Researcher: The target is single-stranded DNA-binding protein from Burkholderiales: MIDALISGRLYGVAKRGTGKTGNTYTTAKVKVASGSGETLLCSVIAFDEKAQAALLALDDGDSVALSGSLTPKVYEDKNGATRPSLDLVAHAILTAYHVKHKRQAMTGGGDGN

The starting antibody Fv, numbered sequentially along each chain, is: VH: QVQLQESGPGLVKPSETLSLTCTVSGFSVSGNDLHWVRQAPGKGLEWLGVIDDDEETFYNTPFTSRLTISVDTSKNQFSLKLSSVTAADTAVYYCARDDQIPLDHWGQGTLVTVSS VL: EIVLTQSPDFQSVTPKEKVTITCRASQSVFPILHWYQQKPDQSPKLLIKHASTLESGIPSRFSGSGSGTDFTLTINSLEAEDAATYYCQQSFSNLWTFGQGTKLEIK

In silico complex, binder last:
């Protein structure tokens, strides 16, 4: 098991589903910038109610940091370079910002502002 | 109403590049995840890859060196190019739209035969 | 890669029977598994999303269940029009995969 912290932006919107037993879950996609500047796609599922609510409160492009159990996958791109693909079971949403006003608020873009 | 339609040559020679276009209507290629799936005659479905709204691509592992998916926003189209084809690439090719999880709308498919 | 293995590969069935098709994943995909129907010379059609949610317009005789690695598609009273090939597909991973298919024919 790999426990990880991932920071990125929400791609699309998070969606809630209901399992057979009535338990809910939420899926999301998060784009993460690598150190090389490449964007990695992280496929996220959350079962924790607080994590679900935090994800569902976000809009497309919002900033998010998540902790969870990471399953990395590896495949080659068209140039023969190895490229990771990330699957995450999120246990917690650590930070979240509504980036919709990002360009208007970039000078002050800290937590709680 | 949402529609997708594949088009392109039905016959491609070995070692050449297979090139297909998907024309969409009822939605914009911008703001959607767009997929290619193929099916060899008498065989099952094989996911090839996706292009997302940021034009980022994810390709199935066997195709990473040969496959290019791209979008043309001005024509409301997206395309597939598969280089260095062999007879094993003979298949019906489908384009499809992602409803943020499953493929909810599919084109009707186009057969591409790789033959001398 | 997450491998999806369907069982059976082929089944000849009598109308009005209950039919069960299984899909086993090589690792957990949670409930992020979908079922498609493909009739001869047609495009696939989404039947069930997220293991158990029936897609709009799909008859209620179709149902799905499962989570983790073991999933089933059930047709409770088979009709002649249900003769088709059925595929499971997972989208939990960013690298999507299909099962090999299960062909149903009317006996």
């Amino acid at each position: 098991m790999i426990d990880a912290l991932i920071s990125g932006r929400l791609y699309g919107v998070a969606k809630r589903g209901t399992g057979k037993t009535g338990n809910t879950y939420t899926t999301a996609k998060v784009k993460v910038a690598s150190g090389s500047g490449e964007t990695l796609l992280c496929s996220v599922i959350a079962f924790d109610e607080k994590a679900q609510a935090a994800l569902l409160a976000l809009d497309d492009g919002d900033s998010v940091a998540l902790s969870g159990s990471l399953t990395p996958k590896v495949y080659e791109d068209k140039n023969g370079a190895t490229r990771p693909s990330l699957d995450l079971v999120a246990h917690a949403i650590l930070t979240a910002y509504h980036v919709k006003h990002k360009r208007q608020a970039m000078t002050g873009g800290g937590d709680g502002n | 109403q949402v529609q997708l339609q594949e088009s392109g040559p039905g016959l491609v020679k070995p070692s050449e590049t297979l090139s297909l276009t998907c024309t969409v209507s009822g939605f914009s290629v911008s703001g959607n995840d767009l997929h290619w799936v193929r099916q060899a005659p008498g065989k099952g479905l094989e996911w090839l890859g996706v292009i997302d709204d940021d034009e980022e691509t994810f390709y199935n592992t066997p195709f990473t060196s040969r496959l290019t998916i791209s979008v043309d926003t001005s024509k409301n189209q997206f395309s597939l190019k598969l280089s260095s084809v062999t007879a094993a690439d003979t298949a019906v090719y489908y384009c499809a739209r992602d409803d943020q999880i499953p493929l909810d709308h599919w084109g009707q498919g186009t057969l591409v035969t790789v033959s001398s | 890669e997450i491998v999806l293995t369907q069982s059976p590969d082929f089944q000849s069935v009598t109308p009005k029977e209950k039919v069960t098709i299984t899909c086993r994943a090589s690792q957990s995909v949670f409930p992020i598994l979908h079922w498609y129907q493909q009739k001869p010379d047609q495009s696939p059609k989404l039947l069930i999303k997220h293991a158990s949610t029936l897609e709009s317009g799909i008859p209620s005789r179709f149902s799905g269940s499962g989570s983790g690695t073991d999933f089933t598609l059930t047709i409770n009273s088979l009709e002649a029009e249900d003769a088709a090939t059925y595929y499971c597909q997972q989208s939990f991973s960013n690298l999507w995969t299909f099962g090999q298919g299960t062909k149903l024919e009317i006996k």

Modeller: Every structure and every verdict on binding here is a computed prediction, not a measurement.

Researcher: What do heavy-chain D52W and I101T do?

Modeller: Predicted binding is reduced, so the starting design remains the baseline. Heavy-chain D52 lies against target Y11 and forms a salt bridge with target K31, while heavy-chain I101 only grazes target T27. The variant cannot be placed reliably, but trading that salt bridge for a bulky, neutral ring is a plausible cost.

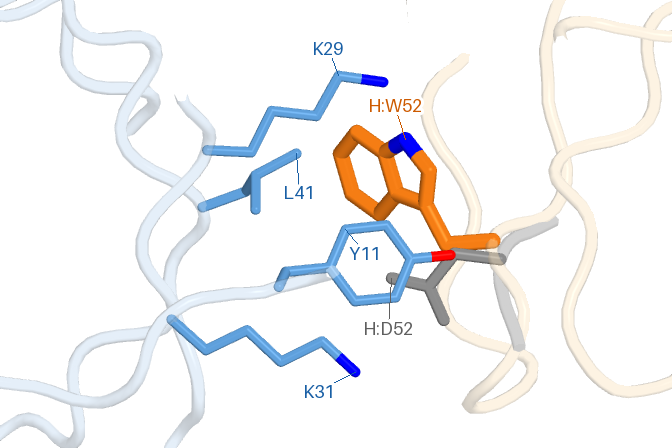
Heavy-chain D52W is shown with the old side chain gray, the new one orange, and target Y11, K29 and K31 blue. Here and below, any dashes link polar atoms that lie close in one sampled model; the text goes by what most predictions agree on, which may be fewer bonds.

Researcher: And heavy-chain E56D, F58I and Y59M with light-chain Q27N?

Modeller: Predicted affinity increases, and all four mutations enter the baseline. In the heavy chain, the shorter D56 exchanges contact with target T39 for a salt bridge to K31, M59 reaches target K78, and I58 keeps target Y75 but loses L41. Heavy-chain T64 gains a hydrogen bond to target E76, heavy-chain T57 loses one to target R83, and light-chain 27 stays peripheral. The added charge pair may help, though no mutation is isolated.

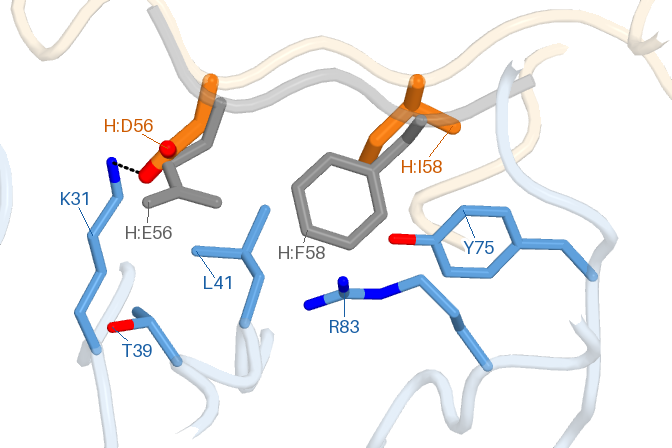
Heavy-chain F58I and E56D appear with target K31, T39, L41 and Y75.

Researcher: What about heavy-chain I58W with light-chain N94E?

Modeller: That is a much poorer predicted binder, with no dependable structure. In the baseline, light-chain N94 hydrogen-bonds to target S43, S85 and the L41 backbone. Glutamate is longer and normally cannot donate such bonds, while tryptophan might need more room beside target Y75.

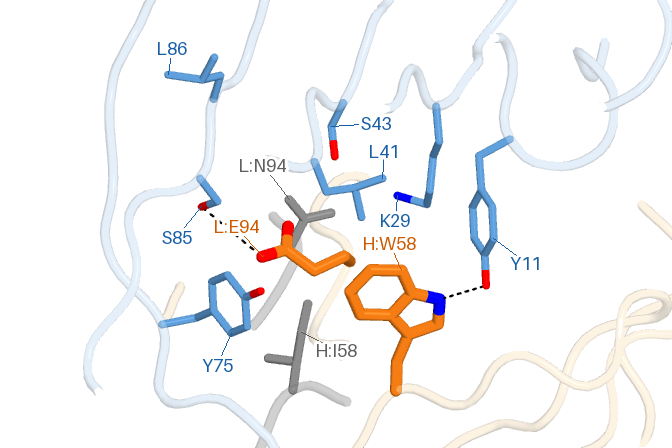
Light-chain N94E and heavy-chain I58W appear with target L41, S43, Y75 and S85.

Researcher: Heavy-chain D52P and I58L, plus light-chain S52I and L95I?

Modeller: Predicted affinity decreases sharply, and the binding geometry is uncertain. Proline removes a salt bridge to target K31 and may distort the loop. Heavy-chain 58 and light-chain 95, both against target Y75, also change shape, whereas light-chain S52 has only a glancing contact with target T18 to lose.

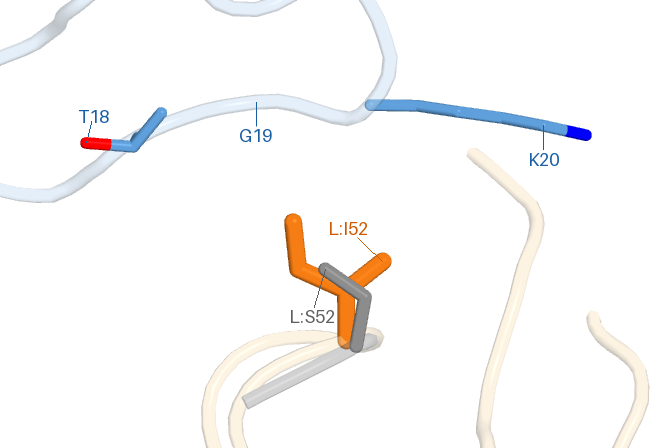
Light-chain S52I is overlaid on the baseline pose near target T18, G19 and K20.

Researcher: How do light-chain F30I and S93E fare?

Modeller: They are expected to reduce affinity greatly. Light-chain F30 covers a hydrophobic patch of target I45, F47 and V89, which isoleucine may fill less well. Glutamate would bring negative charge near target D87, though also near K73. Without a trustworthy structure, the cause stays open.

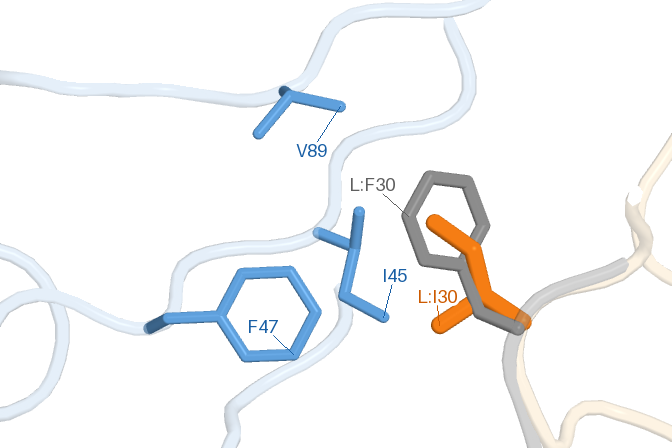
Light-chain F30I is overlaid on the baseline pose beside target I45, F47 and V89.

Researcher: Take heavy-chain D54F, I58M and I101L with light-chain H50W.

Modeller: This variant is far inferior by the score and has no reliable placement. Phenylalanine cannot keep the salt bridge from heavy-chain D54 to target K31, a possible cause. The other mutations reshape side chains near target Y75, T27 and Y25, and may contribute.

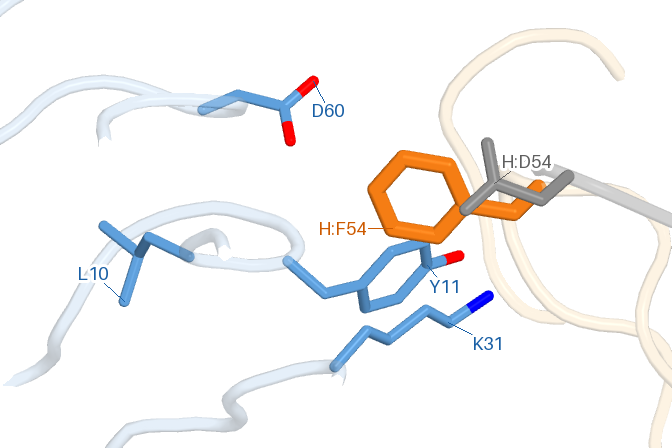
Heavy-chain D54F is overlaid on the baseline pose near target Y11, K31 and D60.

Researcher: What happens with heavy-chain N32Q and I101L, and light-chain I32L and N94H?

Modeller: Predicted binding is strongly reduced, with the new contacts unresolved. A histidine ring may not fit the hydrogen bonds that asparagine makes to target L41, S43 and S85. Different branching at light-chain 32 could also disturb packing against target Y25 and I45.

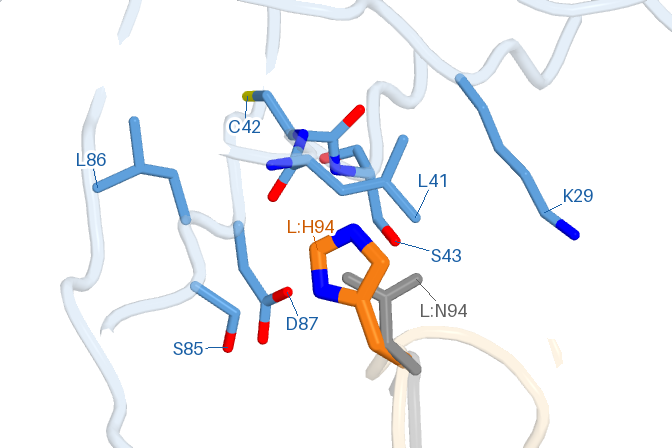
Light-chain N94H appears with target L41, S43 and S85.

Researcher: And heavy-chain D53T with light-chain S52D?

Modeller: The pair is expected to enhance affinity, and both join the baseline. Heavy-chain T53 retains its packing and backbone hydrogen bond with target Y11 and adds a side-chain hydrogen bond. Light-chain D52 meets target G19 and K20 and hydrogen-bonds to the K20 backbone, where serine only brushes T18. Either gain could explain the result.

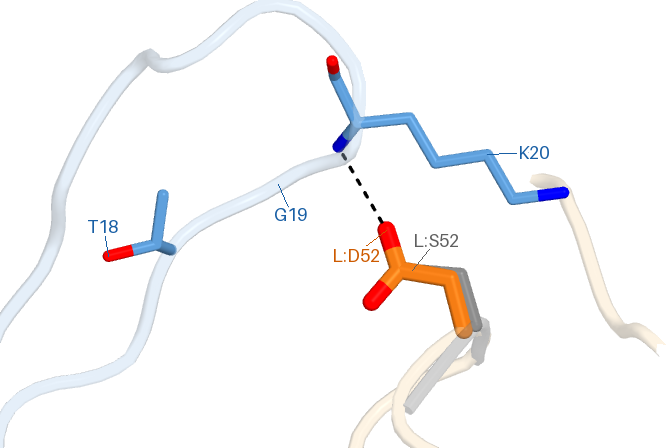
Light-chain S52D appears with target T18, G19 and K20.

Researcher: What of heavy-chain T53Y and I58W with light-chain I32L and L95I?

Modeller: It is a poorer predicted binder, so the baseline stands. Heavy-chain Y53 trades the side-chain bond to target Y11 for one to D60, and heavy-chain W58 extends from target Y75 to L41, R83 and S85. In the light chain, I95 keeps target Y75, but L32 loses target Y25 and I45, and G64 loses a backbone bond to target K20. Those losses may outweigh what the larger rings add.

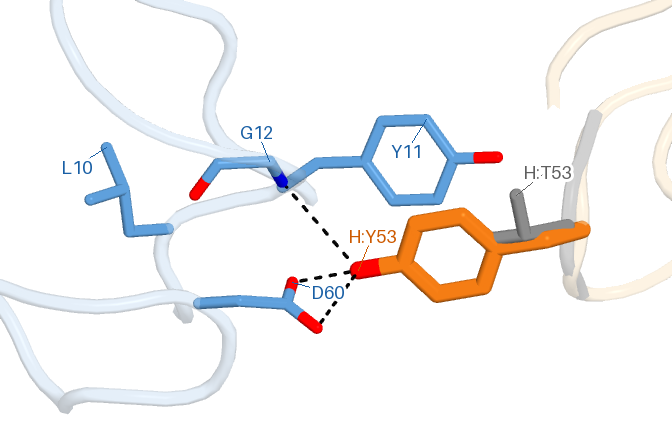
Heavy-chain T53Y appears with target Y11, G12 and D60.

Researcher: Heavy-chain D98A with light-chain I32N, D52R and T53N?

Modeller: Predicted affinity decreases steeply, and no credible complex emerges. Light-chain N32 would put a polar amide where isoleucine rests against target Y25, T27 and I45, and light-chain R52 could repel target K20. The other two positions have little direct contact to lose.

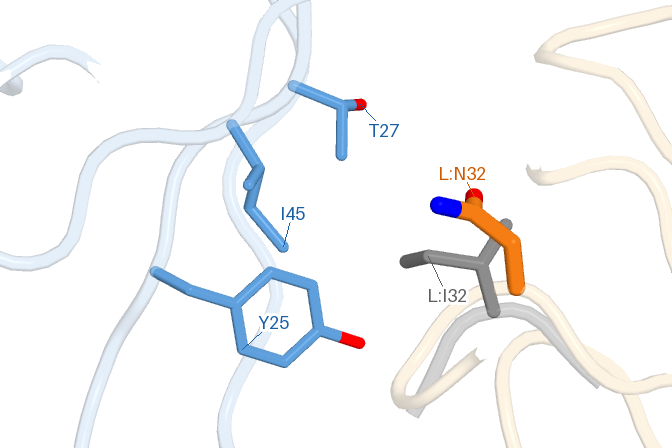
Light-chain I32N is overlaid on the baseline pose beside target Y25, T27 and I45.

Researcher: How about heavy-chain I58L with light-chain S93R?

Modeller: Predicted binding is greatly reduced. Light-chain S93 sits at the edge of target K73 and D87, where arginine may be too long or be repelled by the lysine. Leucine could also alter packing on target Y75, but the structure is too uncertain to tell.

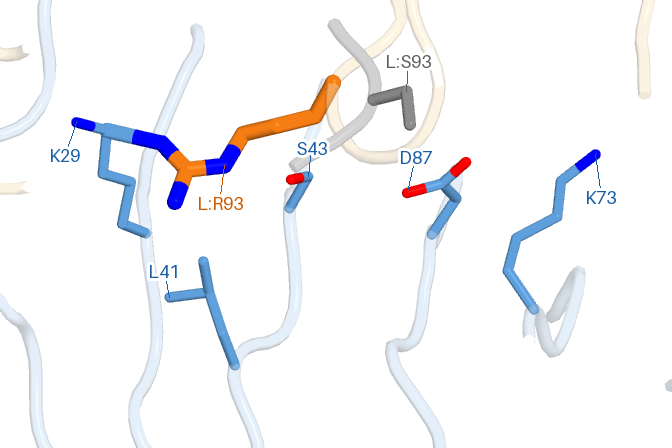
Light-chain S93R appears with target S43, K73 and D87.

Researcher: And heavy-chain I58Y with light-chain N94L?

Modeller: This is a much better predicted binder and becomes the baseline. Heavy-chain Y58 spans target L41 and Y75, where isoleucine reaches only Y75. Light-chain L94 gives up hydrogen bonds to target L41 and S85 and settles against Y75 and S85. Light-chain F92 adds packing with target S43 and V44, as does heavy-chain D54 with target Y11, although light-chain I32 loses target Y25. Fuller hydrophobic enclosure of Y75 may explain the gain, which belongs to the pair.

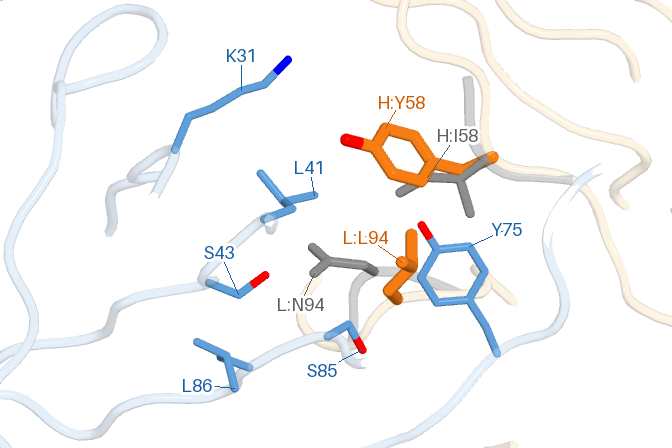
Light-chain N94L and heavy-chain I58Y appear with target L41, Y75 and S85.

Researcher: What do heavy-chain D33E and D52S do with light-chain D52Q and S93R?

Modeller: They are expected to reduce affinity substantially, leaving no well-defined pose. Heavy-chain D33 and D52 contact target Y11 and pair with K29 and K31 respectively, so lengthening one and neutralizing the other may disrupt that network. Light-chain S93 now hydrogen-bonds to target K73 and D87, a fit arginine may spoil. Light-chain D52 only skims the target in this baseline.

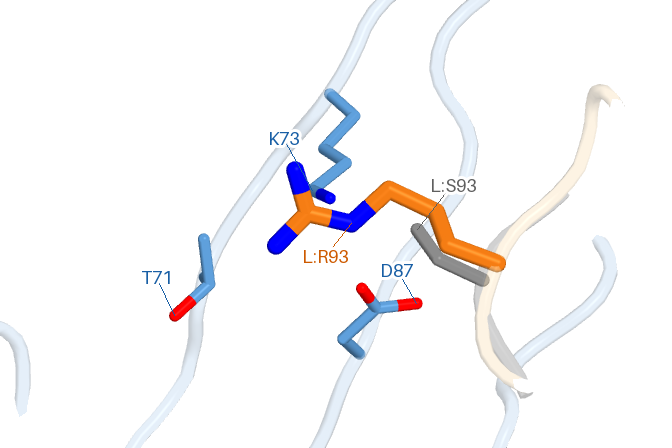
Light-chain S93R is overlaid on the baseline pose near target T71, K73 and D87.

Researcher: Consider heavy-chain Y58I with light-chain F92Y.

Modeller: By the score, that is far inferior. Heavy-chain I58 loses target L41, and light-chain Y92 keeps its backbone bond to target S43 but stops packing against S43 and V44. Light-chain L94 also loses target Y75, and heavy-chain D54 loses target Y11. The interface seems to loosen broadly, and either mutation could be responsible.

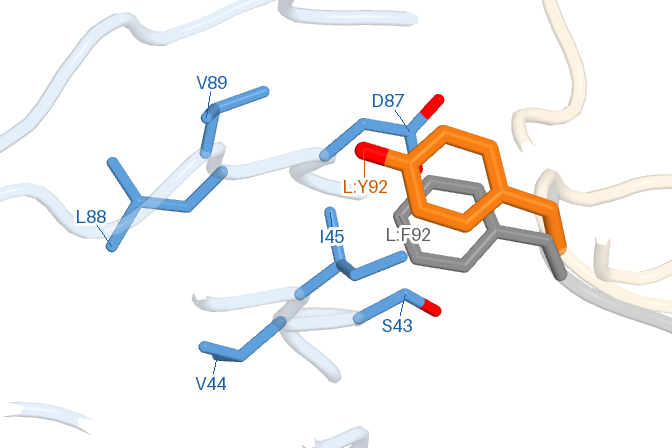
Light-chain F92Y appears with target S43, V44, I45 and D87.

Researcher: And heavy-chain D52L with light-chain F30Y?

Modeller: Predicted affinity decreases. Light-chain Y30 keeps the same hydrophobic partners, while heavy-chain L52 retains target Y11 but forfeits the K31 salt bridge. Heavy-chain D33 also loses its bridge to target K29, and some packing on target Y11 and V44 goes. Lost charge pairing looks the likelier cause.

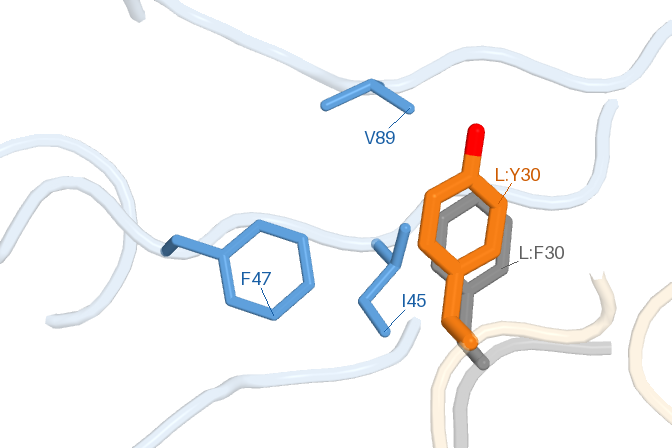
Light-chain F30Y appears with target I45, F47 and V89.

Researcher: Which design is best overall?

Modeller: The one carrying heavy-chain D53T, E56D, F58Y and Y59M with light-chain Q27N, S52D and N94L. Its interface is confidently modelled, and it is a far better predicted binder than the start: VH: QVQLQESGPGLVKPSETLSLTCTVSGFSVSGNDLHWVRQAPGKGLEWLGVIDTDEDTYMNTPFTSRLTISVDTSKNQFSLKLSSVTAADTAVYYCARDDQIPLDHWGQGTLVTVSS VL: EIVLTQSPDFQSVTPKEKVTITCRASNSVFPILHWYQQKPDQSPKLLIKHADTLESGIPSRFSGSGSGTDFTLTINSLEAEDAATYYCQQSFSLLWTFGQGTKLEIK

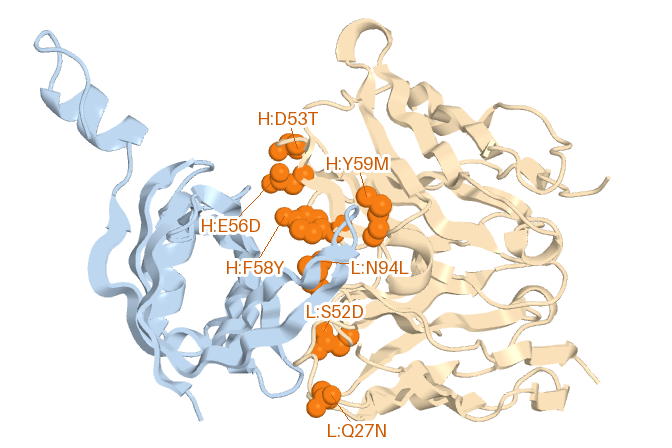
The final complex shows the target pale blue, the binder pale orange, and side chains differing from the start as orange spheres.

Researcher: What does this target want from a binder?

Modeller: The predictions favor aspartates at heavy-chain 33, 52, 54 and 56 facing target K29 and K31, with heavy-chain T53 hydrogen-bonding to target Y11. They also favor two hydrophobic groups: heavy-chain Y58 with light-chain L94 and L95 around target Y75, and light-chain F30, P31, I32 and F92 around target I45. A small polar serine suits light-chain 93, beside target K73 and D87.

They argue against removing heavy-chain aspartates 52 or 54, placing long charged residues at light-chain 93, or replacing light-chain F30, I32 or F92. Because every variant combines mutations, these preferences for single positions remain inferences.